The target is the ribonuclease VapC from Gammaproteobacteria: MILLDTHAWVRWLHPEISGKLPERLRSWLEAVDEPLAVSVISALEVAQLVKKGTLTLPLSLPDWFDAALTESAIECLALTPGLLHASTLLPDIHKDPADRIIIATAQARNARLVTVDETIQTYPDLRTVWSL

The starting binder is a nanobody: EVQLVESGGGQVETGGSLRLSCQASGSIASLLLVAWFRQRPGKEREFVATIFNRRGRTTYGSSVKGRFTISRDNAKSTVYLQMNSLKPEDTAVYYCYAMSRSGSSWGQGTQVTVSS

Modelled complex:
Amino acid sequence: MILLDTHAWVRWLHPEISGKLPERLRSWLEAVDEPLAVSVISALEVAQLVKKGTLTLPLSLPDWFDAALTESAIECLALTPGLLHASTLLPDIHKDPADRIIIATAQARNARLVTVDETIQTYPDLRTVWSL
Amino acid sequence: EVQLVESGGGQVETGGSLRLSCQASGSIASLLLVAWFRQRPGKEREFVATIFNRRGRTTYGSSVKGRFTISRDNAKSTVYLQMNSLKPEDTAVYYCYAMSRSGSSWGQGTQVTVSS
Repeated sequence: MILLDTHAWVRWLHPEISGKLPERLRSWLEAVDEPLAVSVISALEVAQLVKKGTLTLPLSLPDWFDAALTESAIECLALTPGLLHASTLLPDIHKDPADRIIIATAQARNARLVTVDETIQTYPDLRTVWSL
Repeated sequence: EVQLVESGGGQVETGGSLRLSCQASGSIASLLLVAWFRQRPGKEREFVATIFNRRGRTTYGSSVKGRFTISRDNAKSTVYLQMNSLKPEDTAVYYCYAMSRSGSSWGQGTQVTVSS
């Protein structure tokens, strides 16, 4: 399973807004035969960015989520109390609750996490993808 | 990148009808969605209608719902906007928009003018 962080997800779909992914990474994502996923917490982060005006999308959020998940064949992973608990037990390397939930999700699912964040890349027991 | 070309704009009287076309340079079956937006004089671009690729689901702006119908012809790589019961407030430049997994594209626009 390939898990996208929020930033990689938005940049892949909207390079014109958020900047392109590195070309080798984009090509790899198009060719990978594993399931692609995001955490539902990434949907919350997108909604918050749109509310703040930091991210402007041409579609309404419901239509954008349909495009970015169902139409893109990207699975949206639900949260559980056990997963949320695991996120609080992570080493105090990164403090953002949403990023900690995404890290815990990648560990629990044996997923590779696509992230540019060098701090997240330092977590033990976490496989990350960015520099290919 | 997908190129989009709109056509079918023009002048029509209040209560009249027009059909806009948006032709894509590639297959529309490979897109996530195609949508229509419009920009009225002195206003920001606003949403008109969307057609989603996989399930053919459609959505409409509140000001056009029941009067406008979005549809597609995959064989012609074309998306249509049927505009019925046109009003002077529908006067705008109409833009085609497409979203794919690798980005999005806008057409150049087509003028629709609805006279009183």

The site is mostly helical. Target D63, D66 and E71 form an acidic patch around A67, target P58 and L59 offer a nonpolar loop, and target W12 to E16 supply both nonpolar and hydrogen-bonding groups. Both chains are numbered sequentially, without an antibody numbering scheme. All structures and effects on binding described here are computed predictions, not laboratory measurements.

## Design 1: R54Y+Y97H

The nanobody carrying R54Y+Y97H ranks far lower than the starting design, which remains the incumbent. Binder R54 in CDR2 hydrogen-bonds with target T70 and E71, while binder Y97 in CDR3 rests against target P58. The mutant cannot be placed reliably, so its contacts offer no explanation.

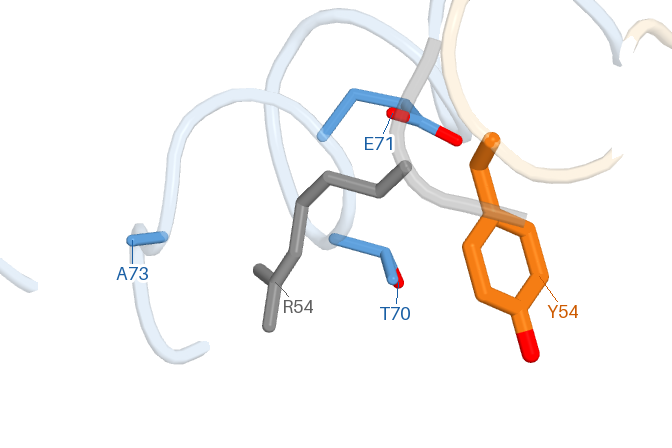
R54Y is shown beside target T70, E71 and A73, with the old side chain gray, the new one orange and the target blue. The close-ups each come from a single predicted structure, whose polar contacts are dashed; some don't hold up in repeat predictions, and the text doesn't count them.

## Design 2: L33A

Predicted binding is improved by L33A in CDR1. Leucine lies against target L59, whereas alanine only grazes L59 and A67. Binder L32 gains contact with target A67, and binder T50 and R54 gain hydrogen bonds as N53 loses one. A smaller side chain may let its neighbors settle closer. L33A is carried forward.

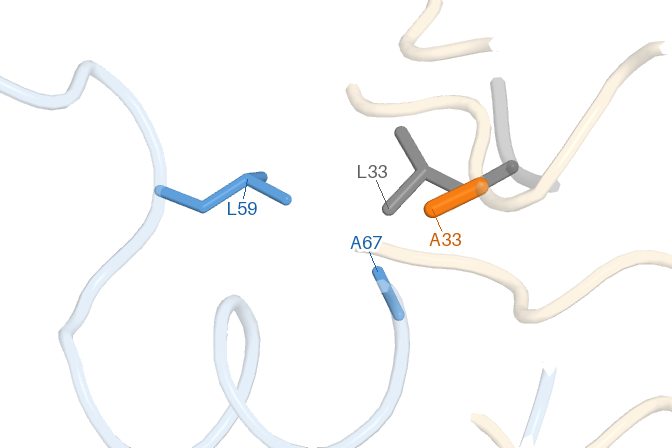
L33A is shown with target L59 and A67.

## Design 3: F52H+Y97V

With F52H+Y97V, the modelled interaction gets much weaker than the incumbent's. In CDR2, histidine hydrogen-bonds to target D63 and D66 but gives up phenylalanine's contacts with target A67 and E71. Valine keeps target P58 but loses L59, which tyrosine reaches in the incumbent. Lost packing plausibly outweighs the new bonds, though the two mutations' effects cannot be separated.

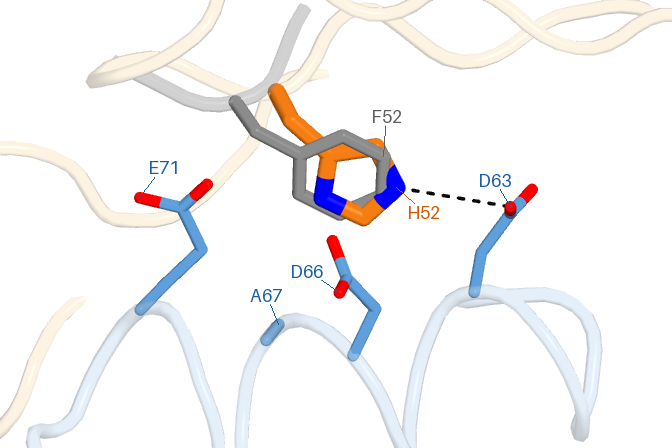
F52H appears among target D63, D66, A67 and E71.

## Design 4: S102Y

S102Y leaves predicted binding essentially unchanged and is not kept. This CDR3 serine only skims the target. Tyrosine reaches target E30, but that peripheral contact seems to add little.

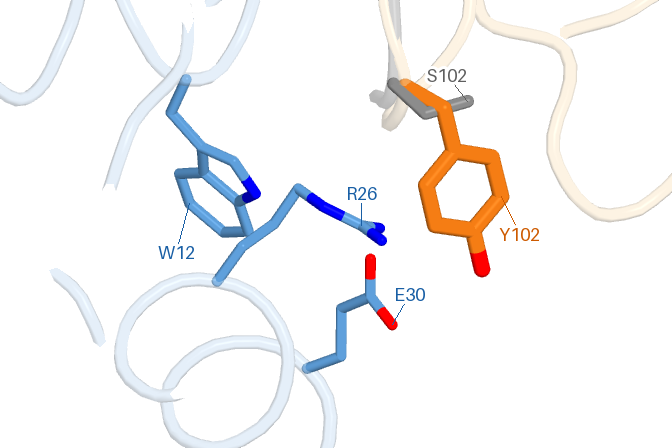
S102Y is drawn with target W12, R26 and E30.

## Design 5: F52M

F52M scores above the incumbent. Methionine covers the same target residues as phenylalanine: D63, D66, A67 and E71. The backbone of binder R55 gains a hydrogen bond to target E71, while binder T50 and R54 each lose one. The contacts do not settle the cause, but a flexible nonpolar chain may fit the helix better than a rigid ring. F52M joins L33A.

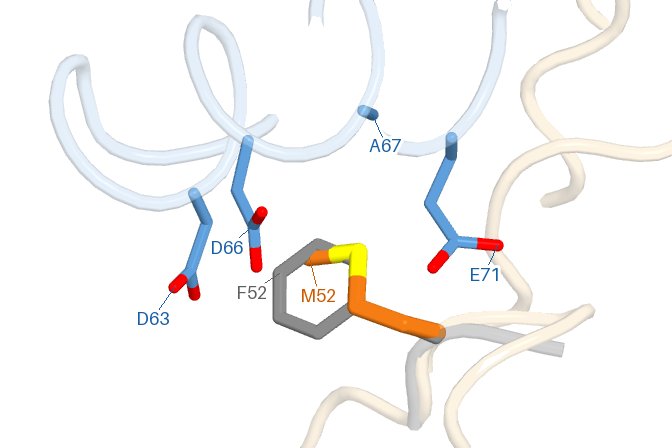
F52M is shown with target D63, D66, A67 and E71.

## Design 6: Y97R

Predicted binding is reduced by Y97R. Arginine retains target P58, but both it and binder framework residue F37 lose target L59. The backbone bond from binder R101 to target W12 also disappears. Despite some new contacts elsewhere, a charged side chain probably suits the nonpolar loop less well than a ring.

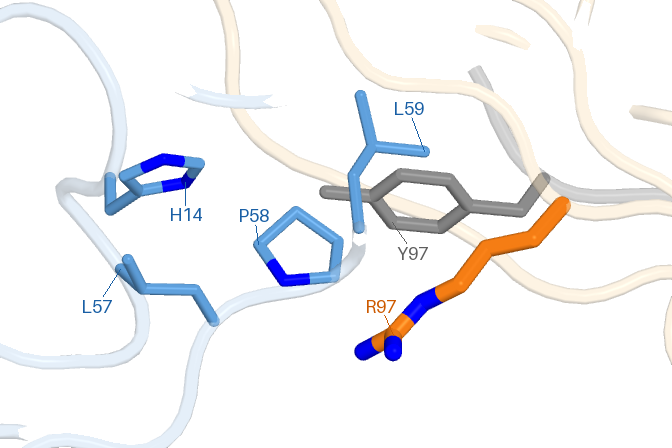
Y97R appears beside target H14, L57, P58 and L59.

## Design 7: R57Y+G103A

R57Y+G103A ranks about level with the incumbent, which stays. Binder R57 in CDR2 forms salt bridges with target D63 and D66, whereas tyrosine hardly reaches D66. Binder position 103 makes only marginal contact either way. These salt bridges appear dispensable, unless the alanine offsets their loss.

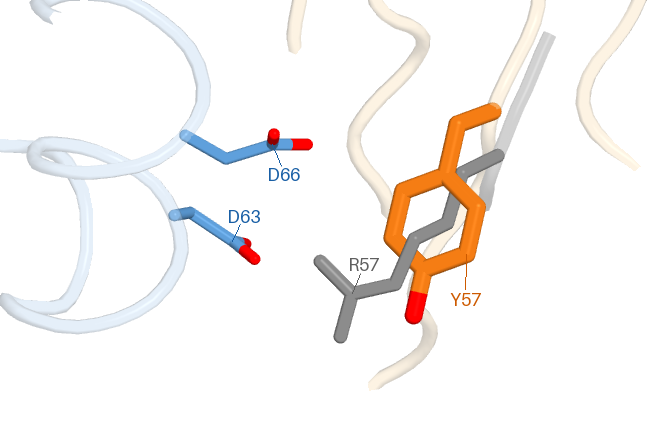
R57Y is drawn with target D63 and D66.

## Design 8: R55T+S104T

The modelled interaction is about as strong with R55T+S104T, and neither mutation is kept. At binder position 55, threonine gives up salt bridges to target D66 and E71 but still hydrogen-bonds to E71. At binder position 104, it preserves a hydrogen bond to target E16. The surviving polar contacts may be sufficient.

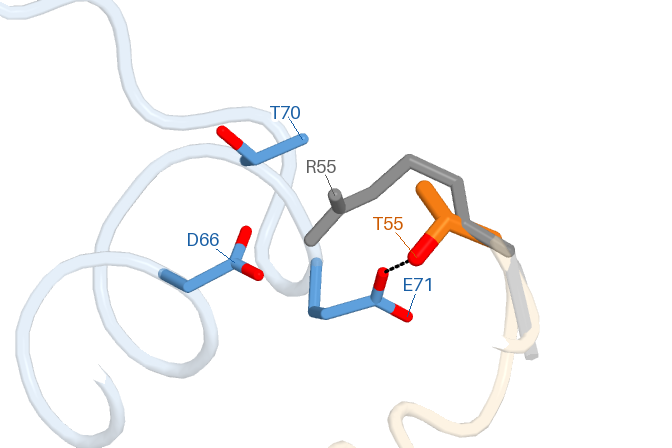
R55T is shown beside target D66, T70 and E71.

## Design 9: R101L+S102G

With R101L+S102G in CDR3, the modelled interaction gets stronger. Arginine touches target W12 and S72 and bonds to W12 through its own backbone. Leucine keeps only the packing against W12, while binder G102 now forms a main-chain hydrogen bond with that residue's backbone. Leucine suits a tryptophan ring, and glycine may let the loop bend closer, but neither mutation is tested alone. Both enter the incumbent.

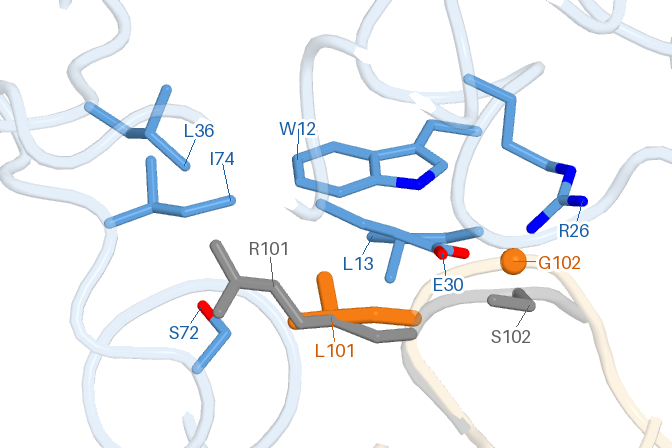
R101L+S102G appears with target residues including W12, L13, S72 and I74.

## Design 10: L32Y

L32Y in CDR1 ranks lower than the new incumbent. Like leucine, tyrosine touches target A67, E71 and S72. However, binder M99 loses target L13 and A68, and binder G102 loses its backbone bond, suggesting that the larger ring displaces CDR3.

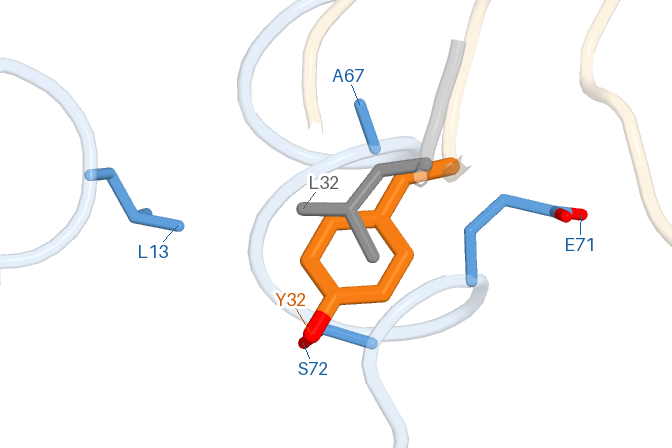
L32Y is drawn among target L13, A67, E71 and S72.

## Design 11: L32D

L32D reduces predicted binding. Aspartate keeps leucine's neighbors and adds a hydrogen bond to target S72, while CDR3 contacts shift. Placing a negative charge beside target E71 probably costs more than the bond returns.

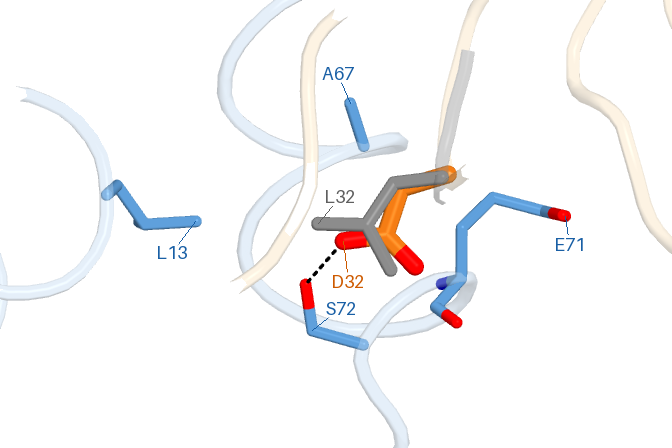
L32D is shown with target L13, A67, E71 and S72.

## Design 12: L32F

The L32F design scores below the incumbent. Phenylalanine meets the same target residues as leucine, while binder G103 gains a backbone bond to target W12 and binder S104 loses one to target E16. Since both aromatic replacements fall short, ring size or shape is a likelier problem than tyrosine's hydroxyl.

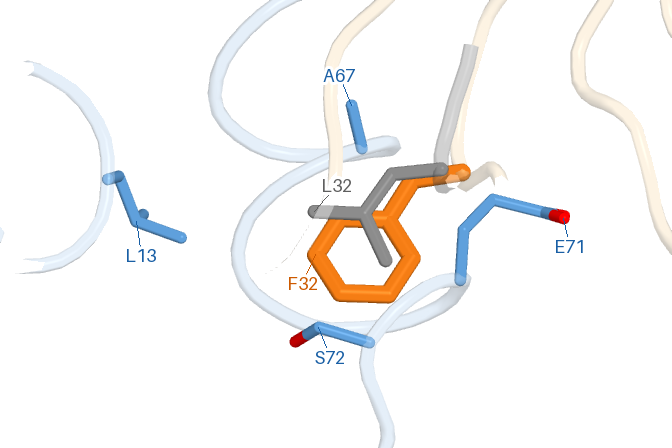
L32F appears beside target L13, A67, E71 and S72.

## Design 13: L101G

L101G makes the modelled interaction weaker. Leucine sits against target W12, whereas glycine scarcely contacts W12 or L13. The binder seems to benefit from a side chain here, although extra loop flexibility could also contribute to the loss.

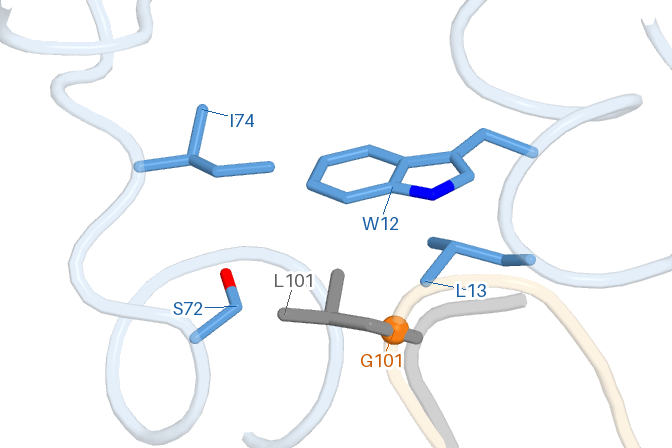
L101G is drawn with target W12, L13, S72 and I74.

## Design 14: S104N

Predicted binding holds about steady with S104N, so serine stays. Both side chains hydrogen-bond to target H14, E16 and the L13 backbone, which may explain why they are interchangeable.

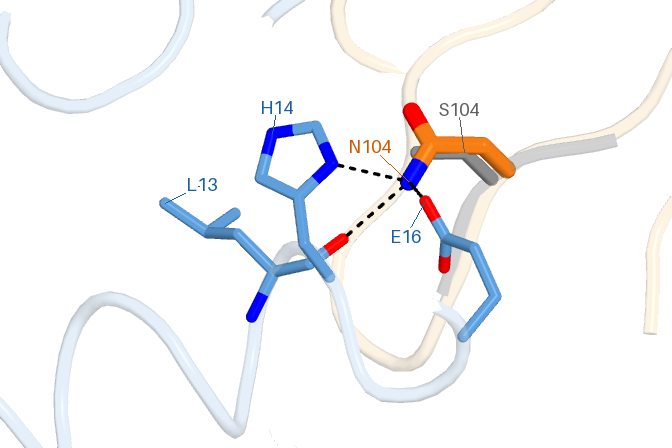
S104N is shown beside target L13, H14 and E16.

## Design 15: T50V+L101F

T50V+L101F scores roughly level with the incumbent and is set aside. Valine in CDR2 keeps target D63 and adds L59, while phenylalanine extends from target W12 to L13, S72 and I74. Binder L32 loses target A67. Wider contact evidently does not guarantee a higher rank.

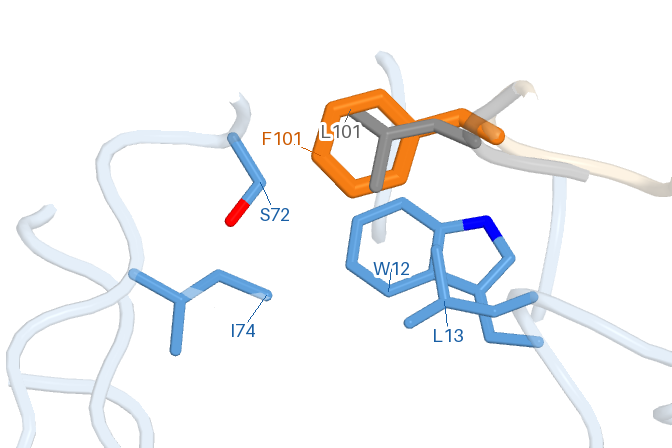
L101F appears with target W12, L13, S72 and I74.

## Design 16: A33I+R55H

A33I+R55H ranks far below the incumbent. Isoleucine presses against target L59 and A67, histidine loses the salt bridges to target D66 and E71, and binder L32, F37 and T50 each lose a contact. Design 8 tolerates losing those bridges and design 2 favors a small residue at binder position 33, so crowding by isoleucine is the likelier cause, though it is not isolated.

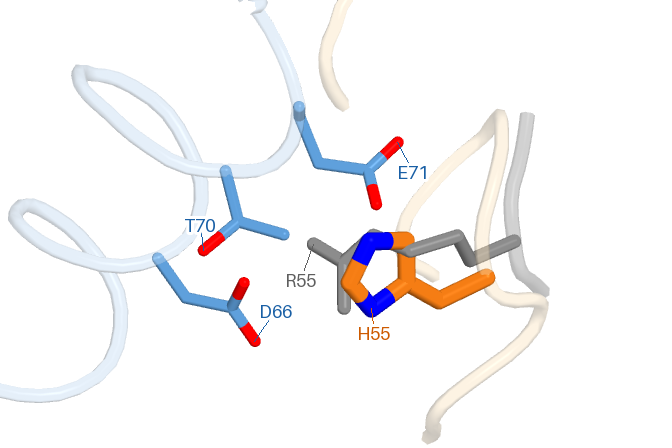
R55H is drawn beside target D66, T70 and E71.

## The resulting nanobody

The best design, L33A+F52M+R101L+S102G, ranks far higher than the start: EVQLVESGGGQVETGGSLRLSCQASGSIASLLAVAWFRQRPGKEREFVATIMNRRGRTTYGSSVKGRFTISRDNAKSTVYLQMNSLKPEDTAVYYCYAMSLGGSSWGQGTQVTVSS

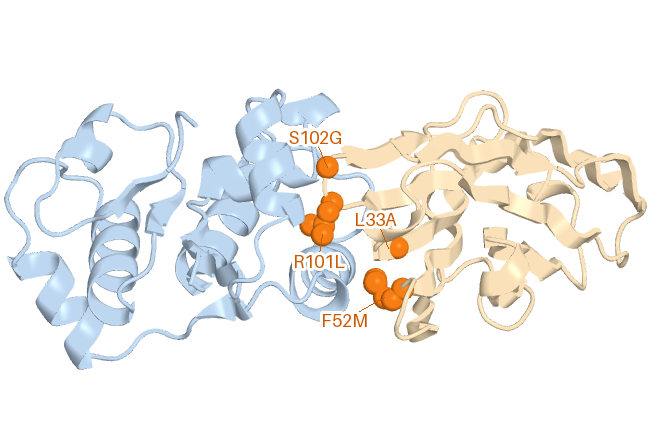
The whole complex shows the target in pale blue and the binder in pale orange, with side chains changed from the start as orange spheres.

The predictions favor well-fitted nonpolar side chains on the binder, even beside the acidic patch: leucine at 32 and methionine at 52 around target A67, with a small alanine at 33. Binder Y97 and F37 cover target P58 and L59, and binder M99, never varied, spans both helical segments. At target W12, the favored arrangement is a sizeable nonpolar residue at binder position 101 followed by glycine. A compact polar side chain at binder position 104 suits target E16.

Binder R54, R55 and R57 complement the target's acids, although designs lacking the salt bridges of either 55 or 57 can hold their rank. The predictions argue against rings or negative charge at binder position 32, bulk at 33, replacing tyrosine at 97 and removing the side chain at 101. They also suggest caution in trading nonpolar packing for an extra hydrogen bond.